# Shaping a nanobody against a DUF5615 domain-containing protein

Target, a DUF5615 domain-containing protein: MKFLLDANLSPETADFLRRLFFDAKSLIEMGLGGLDDEEVIRLARKEGRAVITFDLDFGEIFYFSDPRQRGGAIVLRLEDQRVENVNAVLEAFLDRWKSKKNLKTLGRKLIILEQDRFRIIS

Starting nanobody, numbered sequentially along the chain: DVQLQASGGGSVQAGGSLRLSCVASQNVAFIDTVGWYRQVPGSQRERVALIILDYTINAGSVEGRFTISRDNAKNSIYLQMNNLKPEDSAVYYCRAFFGEDYWGQGTQVTVSS

Predicted structure:
């Protein structure tokens, strides 16, 4: 499963996901914090990466913009946005998703991820 | 610690072509993001073209006229500029991002009408 972390997330979270054996890249690590939404969408699609972001509008645009090539998006809705909490929430979610053997479907879902729960949109 | 040396600028009439070169001190194959920017006096440096891994992005104003490329064997990044216009006149800077930004010294492009 491959991820692209939006510029609003710390590159430390990309590092953390890589320690969990996911292929993760951060826009910040790549020097691409200045890309607009369309440019980020094209990059994520070209690379076959699900997007992780705090921005619901961006996550929805990425998910709905091409119904034939829906990309996965995880939109974080957290009060505590410290890196440690973000990492903990992502790890717990990915462990639960992996245990249900649905990892391949994650790359085609819009997920709203909160502190103690998640919702699949559409 | 990447050093970049830009060259290939010059004066040309509108409709002409130029090819800019940027030689890197490090192997550019391991640099995820390389590109060209330009700056007119009194303005901010603006993005012209990027290579991100194997994907390219061009500014809309140069789409179809400029082509960025990379030759890893020569540690070089190129910008082929065709159908040049007076508004393309600027100092062109190559960029490499490797943990931080590295910039070439710039090369002047002047397009006369």
């Amino acid at each position: 499963m491959k991820f692209l972390l939006d510029a609003n997330l710390s590159p430390e979270t990309a590092d953390f996901l890589r320690r969990l054996f996911f292929d993760a890249k951060s826009l910040i690590e790549m020097g691409l914090g200045g890309l607009d939404d369309e440019e980020v969408i094209r990059l994520a699609r070209k690379e076959g990466r699900a997007v992780i972001t705090f921005d619901l509008d961006f996550g929805e645009i990425f998910y709905f913009s091409d119904p034939r090539q829906r990309g996965g998006a995880i939109v974080l809705r957290l009060e505590d946005q410290r890196v440690e909490n973000v990492n903990a929430v992502l790890e717990a979610f990915l462990d639960r998703w992996k245990s249900k053997k649905n990892l391949k479907t994650l790359g085609r879902k819009l997920i709203i991820l909160e502190q103690d729960r998640f919702r699949i949109i559409s | 610690d990447v050093q970049l040396q830009a060259s290939g600028g010059g004066s040309v009439q509108a409709g002409g072509s130029l090819r800019l070169s940027c030689v890197a001190s490090q192997n550019v194959a391991f640099i995820d993001t390389v590109g060209w920017y330009r700056q007119v006096p009194g303005s901010q440096r603006e993005r012209v073209a990027l290579i991100i891994l194997d994907y390219t992005i061009n500014a809309g104003s140069v789409e179809g006229r400029f082509t960025i490329s990379r030759d890893n064997a020569k540690n070089s990044i190129y910008l082929q500029m065709n159908n040049l216009k007076p508004e393309d006149s600027a100092v062109y800077y190559c960029r490499a991002f490797f943990g931080e930004d590295y910039w070439g010294q710039g090369t002047q492009v002047t397009v006369s009408s």

All structures and mutation effects here are computed predictions, not measurements.

## Step 1. Positions 33, 55, 57 and 100

Would the binder's hold be compromised by asparagine in place of Thr33, leucine in place of both Tyr55 and Ile57, and glutamine in place of Glu100?

Prediction: Unlikely; the hold probably tightens, and all four mutations carry forward.

In CDR1, Asn33 keeps threonine's hydrogen bond to the backbone of target Met30 and adds contact with target Leu32. In CDR2, Leu55 gives up a hydrogen bond to target Arg42 but still rests against the target's Arg42, Leu43 and Lys46. Leu57 keeps target Glu39 and leaves target Leu35, which binder Ile52 picks up. Gln100, in CDR3, makes no lasting contact.

Elsewhere, binder Leu53 and Asp54 reach target Glu47 and Lys46, respectively, while binder Arg95 loses its hydrogen bond to the backbone of target Gly31. No single mutation can take the credit.

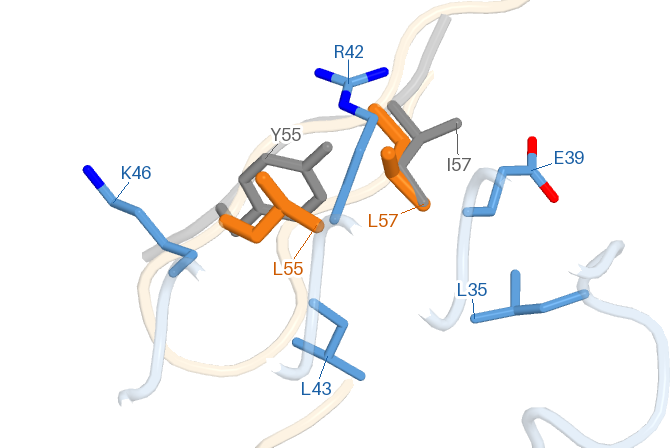
Leucines in place of Tyr55 and Ile57 near target Leu35, Glu39, Arg42, Leu43 and Lys46, with old side chains gray, new ones orange and target residues blue. The close-ups each come from a single predicted structure, whose polar contacts are dashed; the text goes by what most predictions agree on, which may be fewer bonds.

## Step 2. Positions 53 and 55

What's the binding verdict on aspartate in place of Leu53 with phenylalanine in place of Leu55?

Prediction: Unfavorable, with much weaker binding. The pair is dropped.

Binder Leu53 lies against the target's Lys25, Met30 and Glu47, and the variant finds no reliable placement. Aspartate may forfeit the nonpolar contact with Met30 while bringing negative charge near Glu47. The effect of Phe55 cannot be separated, although tyrosine fits there in the starting design.

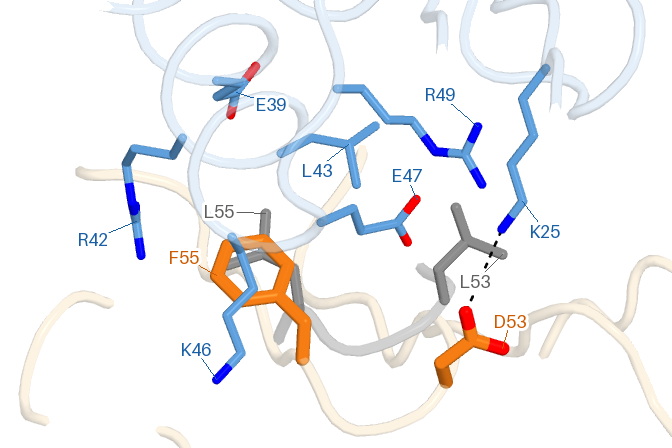
Aspartate in place of Leu53 and phenylalanine in place of Leu55, near target Lys25, Arg42, Leu43, Lys46 and Glu47.

## Step 3. Position 55

With isoleucine in place of Leu55, does the nanobody bind more or less avidly than the best design so far?

Prediction: Far less avidly, so leucine stays.

Leucine nestles against target Leu43 and the hydrocarbon stems of target Arg42 and Lys46. With isoleucine, the docking becomes uncertain. The two are the same size, but isoleucine branches at the beta carbon, next to the backbone, unlike leucine or tyrosine. Shape therefore seems to matter here.

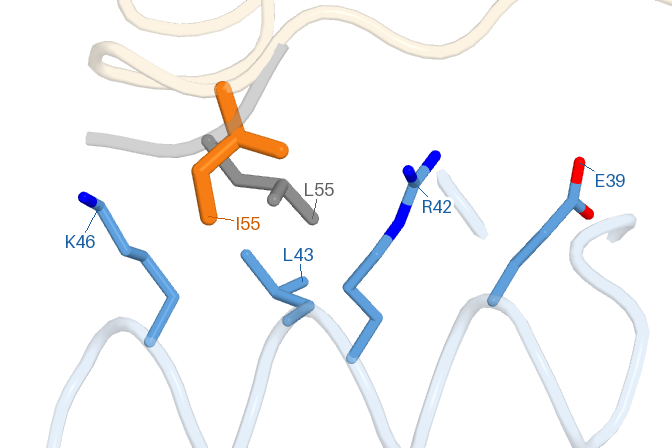
Isoleucine in place of Leu55, near target Glu39, Arg42, Leu43 and Lys46.

## Step 4. Position 97

Is isoleucine in place of Phe97 an upgrade for binding?

Prediction: No, it's a large downgrade, and Phe97 remains.

This CDR3 ring covers target Met30 and Gly31, and without it no convincing complex emerges. Glycine leaves the backbone exposed, and a flat ring plausibly lies against it better than a branched side chain can.

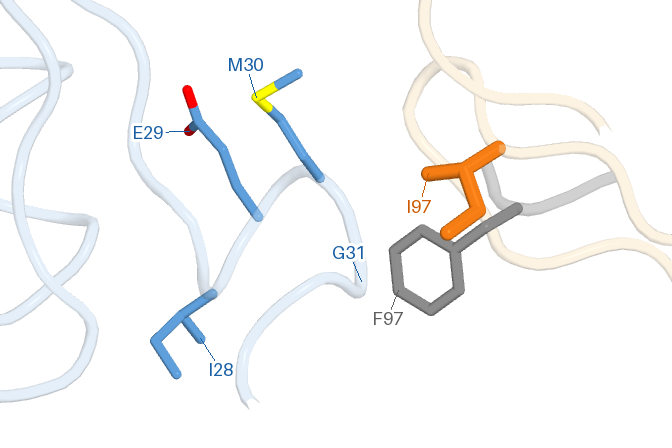
Isoleucine in place of Phe97, near the target loop and helix end spanning Ile28 to Gly31.

## Step 5. Position 33

With serine in place of Asn33, would binding suffer?

Prediction: Yes, it would suffer, and Asn33 is kept.

Asparagine hydrogen-bonds to the backbone of target Met30 and touches target Leu32; the smaller serine only grazes them. Binder Asp54 also loses its contact with target Lys46 and its backbone hydrogen bond to target Glu47. Binder Arg95 regains its bond to target Gly31, apparently without making up the loss.

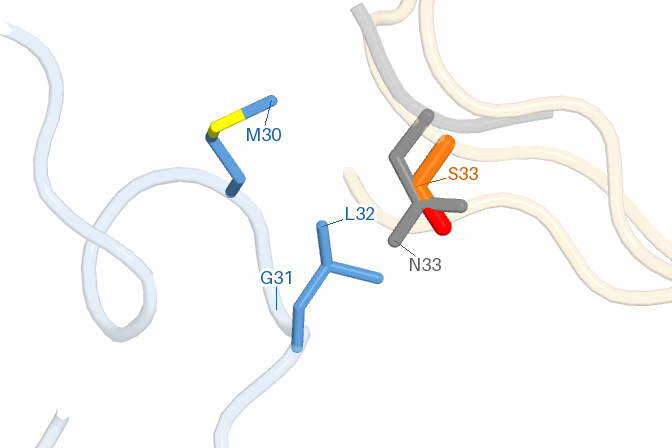
Serine in place of Asn33, near target Met30, Gly31 and Leu32.

## Step 6. Position 33

What affinity change is expected from leucine in place of Asn33?

Prediction: A large decrease. The mutation is discarded.

No dependable binding mode is found. Leucine is about as large as asparagine, but its side chain cannot hydrogen-bond to the backbone of target Met30. Together with the serine result, this suggests that the position needs both a polar group and enough bulk to seat it.

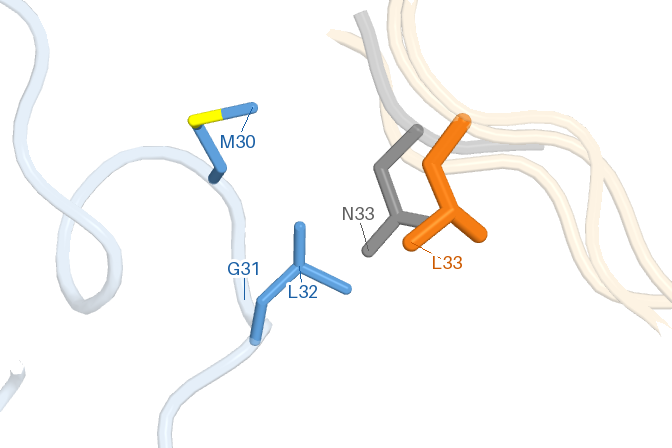
Leucine in place of Asn33, near target Met30, Gly31 and Leu32.

## Step 7. Positions 53 and 55

Would asparagine in place of Leu53 and isoleucine in place of Leu55 compromise the hold?

Prediction: Yes, probably severely. Both leucines stay.

Their contacts along the target, from Met30 to Lys46 and Glu47, give way to an uncertain placement. Ile55 does this much harm alone, so the pair tells us little about Asn53.

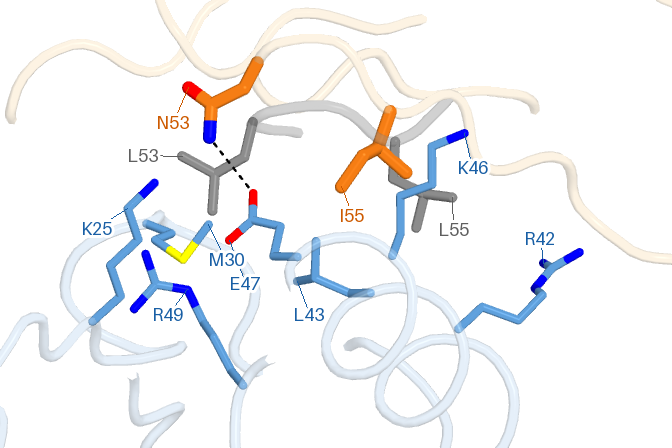
Asparagine in place of Leu53 and isoleucine in place of Leu55, near target Lys25, Met30, Arg42, Leu43, Lys46 and Glu47.

## Step 8. Position 57

What's the verdict on tyrosine in place of Leu57?

Prediction: Unfavorable; binding is much weaker, and Leu57 remains.

Locally, tyrosine looks attractive. It keeps leucine's contact with target Glu39, hydrogen-bonds to that residue's backbone and reaches target Arg42. Yet binder Asp32 loses its salt bridge to target Lys25, and binder Asp54 loses its backbone hydrogen bond to target Glu47, though it also escapes that residue's like charge. The larger side chain may shift the whole binder, costing more than it gains.

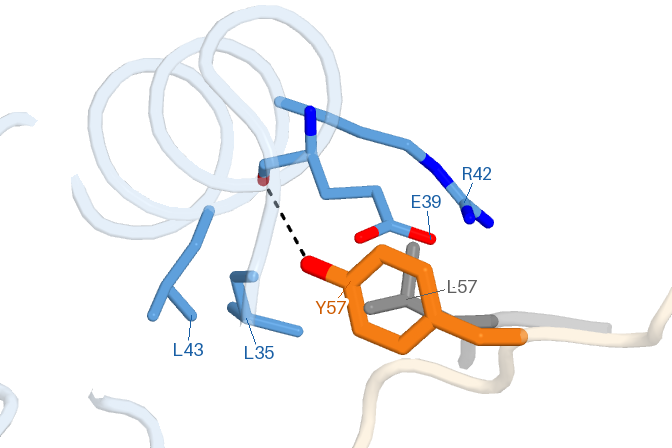
Tyrosine in place of Leu57, near target Leu35, Glu39, Arg42 and Leu43.

## Step 9. Positions 55 and 95

Does isoleucine in place of Leu55, with glycine in place of Arg95, make the nanobody bind more or less avidly?

Prediction: Much less avidly. Neither mutation is kept.

Binder Arg95 only brushes target Gly31, whereas Leu55 sits against the target's Arg42, Leu43 and Lys46. The variant cannot be placed with confidence, which Ile55 alone could explain.

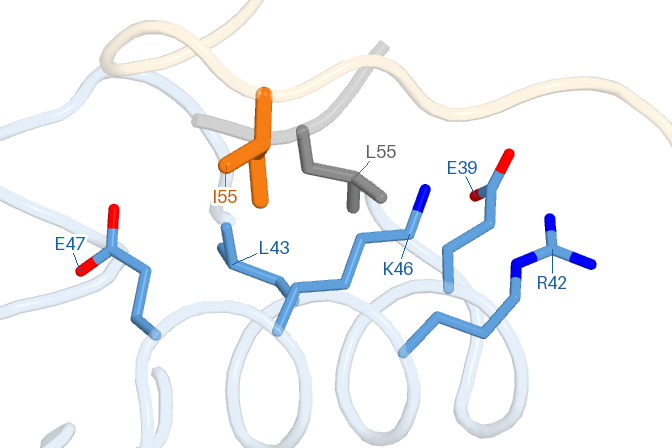
Isoleucine in place of Leu55, near target Glu39, Arg42, Leu43, Lys46 and Glu47.

## Step 10. Position 28

Is isoleucine in place of the binder's Val28 an upgrade?

Prediction: Yes, it's an upgrade, and this becomes the best design so far.

Neither side chain keeps in touch with the target, so contacts do not explain the gain. An effect on the shape of CDR1 is possible, but unshown.

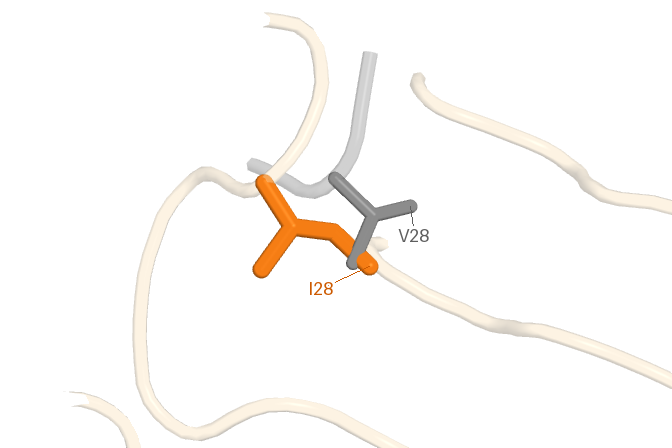
Isoleucine in place of binder Val28, with no target residue close enough to draw.

## Step 11. Positions 32, 33, 95 and 97

Would binding suffer with asparagine in place of Asp32, serine in place of Asn33, leucine in place of Arg95 and tyrosine in place of Phe97?

Prediction: Yes, badly. All four are set aside.

No credible docking remains. Neutral Asn32 cannot form the salt bridge to target Lys25, Ser33 is already unfavorable alone, and Tyr97 adds a hydroxyl to the ring covering target Met30 and Gly31. Arg95 has little contact to lose. The blame cannot be divided among them.

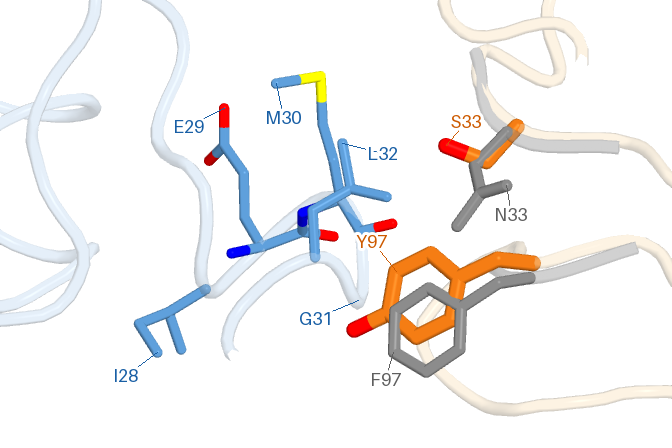
Tyrosine in place of Phe97 and serine in place of Asn33, laid onto the earlier design's pose near target Ile28 to Leu32.

## Step 12. Positions 98 and 101

What affinity change is expected from arginine in place of Phe98 and proline in place of Asp101?

Prediction: An increase. Both mutations join the best design so far.

These CDR3 positions make no persistent target contact before or after, leaving the gain unexplained by contacts. Proline restricts the backbone and might steady the loop bearing Phe97, but neither mutation is tested alone.

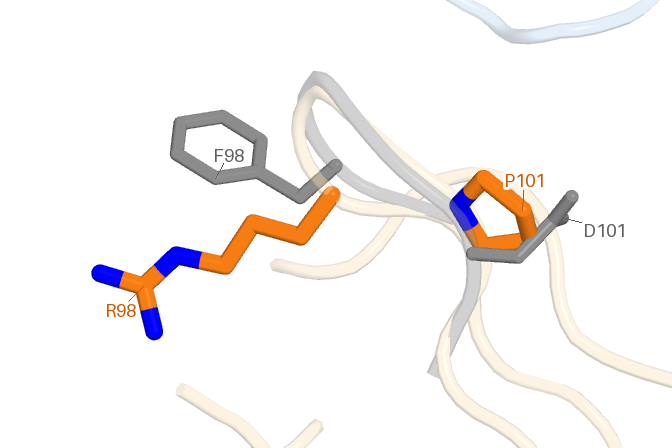
Arginine in place of Phe98 and proline in place of Asp101, with no target residue close enough to draw.

## Step 13. Positions 52, 53, 54 and 57

Would the hold be compromised by valine in place of Ile52, alanine in place of Leu53, serine in place of Asp54 and phenylalanine in place of Leu57?

Prediction: Yes, it likely loosens, and the set is dropped.

Three CDR2 side chains shrink. Val52 keeps target Leu32 but loses target Leu35 and Leu43. Ala53 leaves target Met30 and merely skims target Lys46 and Glu47, while Ser54 has no lasting contact.

The larger Phe57 adds target Leu35 and Arg42, and binder Arg95 bonds to target Gly31 again, but binder Asp32 loses target Lys25 and Met30. The gains apparently do not cover the losses.

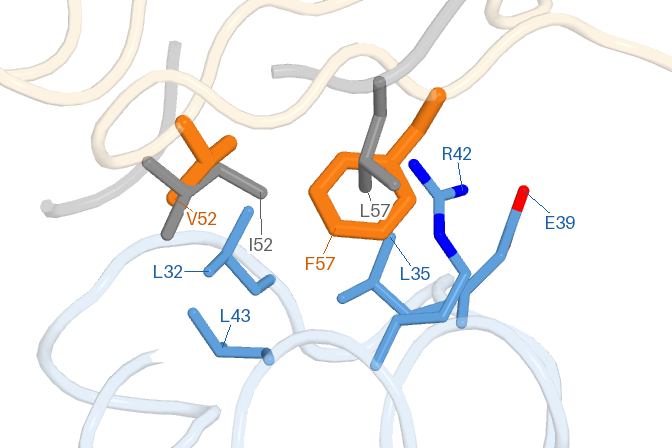
Phenylalanine in place of Leu57 and valine in place of Ile52, near target Leu32, Leu35, Glu39, Arg42 and Leu43.

## Step 14. Positions 53 and 97

What's the verdict on glutamate in place of Leu53 with leucine in place of Phe97?

Prediction: Unfavorable, with far weaker binding. Neither carries forward.

Both original residues touch target Met30, and the variant has no trustworthy placement. Glu53 could repel target Glu47, while Leu97 removes the ring over target Gly31. Either might be responsible.

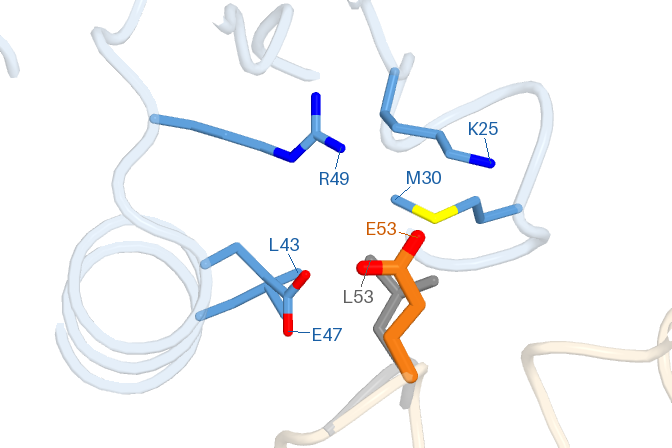
Glutamate in place of Leu53, laid onto the earlier design's pose near target Lys25, Met30, Leu43, Glu47 and Arg49.

## Step 15. Position 54

With asparagine in place of Asp54, is the target bound more or less avidly?

Prediction: More avidly, making this the best design so far.

Aspartate touches target Lys46 and Glu47 and has a backbone hydrogen bond to Glu47, but it holds two negative charges close together. Asparagine preserves those contacts, removes the like charge and adds a hydrogen bond to Glu47. With nearly the same shape, it seems to turn repulsion into attraction.

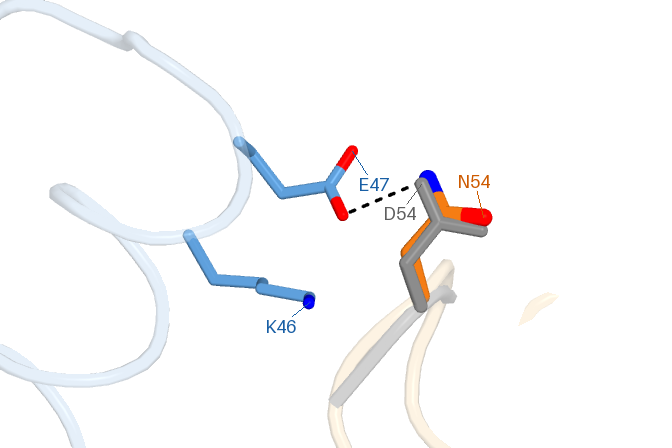
Asparagine in place of Asp54, beside target Lys46 and Glu47.

## Step 16. Positions 32, 33, 56 and 95

Is it an upgrade to put serine in place of both Asp32 and Thr56, tyrosine in place of Asn33 and alanine in place of Arg95?

Prediction: No, it's a steep downgrade, and none is kept.

The complex becomes uncertain. Thr56 and Arg95 only graze the target, so suspicion falls on CDR1: Ser32 cannot form a salt bridge with target Lys25, and Tyr33 may be too bulky beside target Met30. Neither is isolated here.

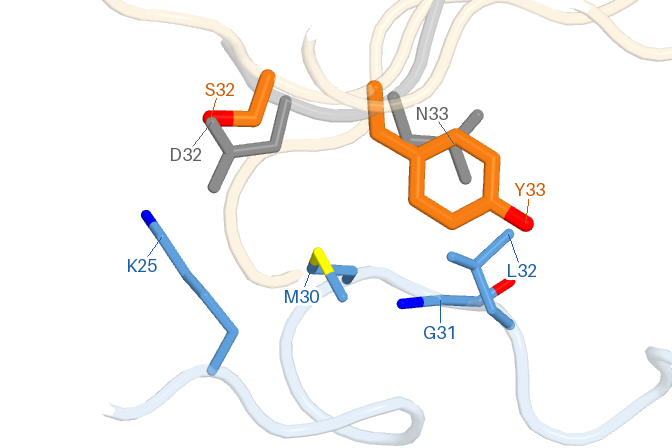
Tyrosine in place of Asn33 and serine in place of Asp32, laid onto the earlier design's pose near target Lys25, Met30, Gly31 and Leu32.

## Step 17. Positions 53, 54, 57 and 97

Would binding suffer with valine in place of Leu53, isoleucine in place of both Asn54 and Leu57, and leucine in place of Phe97?

Prediction: Yes, greatly. The best design so far stands.

No firm placement is found. Val53 has less reach toward target Met30, Ile54 offers no side-chain hydrogen bond to target Glu47, and Leu97 lacks the ring. Ile57 touches target Glu39 in the starting design, so it seems the least likely cause.

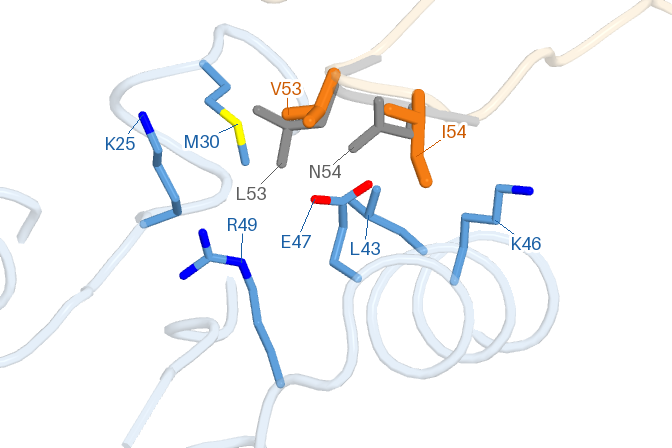
Valine in place of Leu53 and isoleucine in place of Asn54, laid onto the earlier design's pose near target Lys25, Met30, Lys46 and Glu47.

## Step 18. Position 53

What affinity change is expected from phenylalanine in place of Leu53?

Prediction: A large decrease, so leucine stays.

The ring keeps target Met30 and Glu47 but trades target Lys25 for Leu43. Contact with target Leu35 passes from binder Ile52 to Leu57, and binder Asp32 loses both target Met30 and its salt bridge to Lys25. As with Tyr57, added bulk seems to unseat contacts elsewhere.

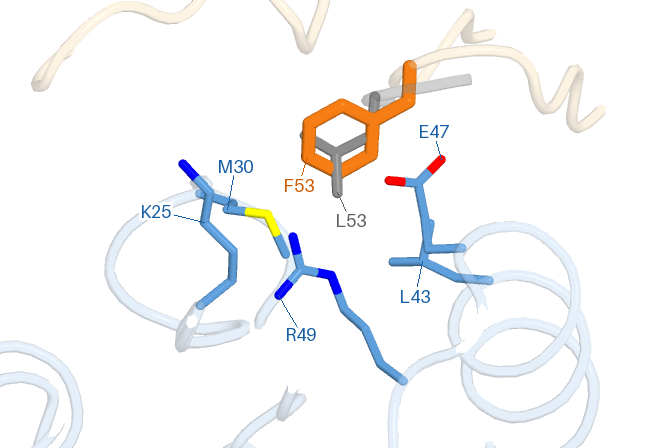
Phenylalanine in place of Leu53, near target Lys25, Met30, Leu43, Glu47 and Arg49.

## What this target wants

The best design overall combines steps 1, 10, 12 and 15. Its modelled interface is confident, and it is predicted to bind far better than the start.

Final nanobody: DVQLQASGGGSVQAGGSLRLSCVASQNIAFIDNVGWYRQVPGSQRERVALIILNLTLNAGSVEGRFTISRDNAKNSIYLQMNNLKPEDSAVYYCRAFRGQPYWGQGTQVTVSS

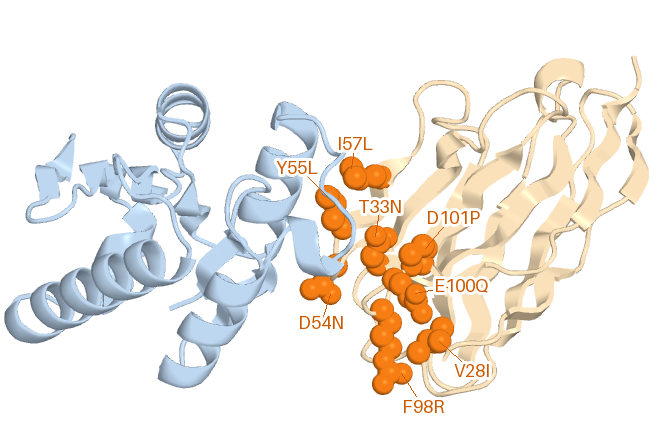
The final complex, with the target pale blue, the binder pale orange and side chains that differ from the start as orange spheres.

The predictions favor a closely fitted, nonpolar CDR2. Binder Ile52 meets the target's Leu32, Leu35 and Leu43; Leu53 spans its Lys25, Met30 and Glu47; Leu55 lies against its Arg42, Leu43 and Lys46; and Leu57 touches its Glu39. From CDR3, the ring of Phe97 covers target Met30 and Gly31.

Around this core, they favor matched polar partners: binder Asn33 for the backbone of target Met30, and neutral Asn54 for target Glu47. Salt bridges join binder Asp32 to target Lys25 and framework Arg47 to target Glu39, though neither binder residue is mutated alone. Binder Ile28 and the Arg98–Pro101 pair are favored without steady target contact.

The predictions argue against isoleucine at binder positions 55 and 97, serine or leucine at 33, negative charge at 54, phenylalanine at 53 and tyrosine at 57. They give little reason to chase a new local contact when the rest of the interface loosens to make room for it.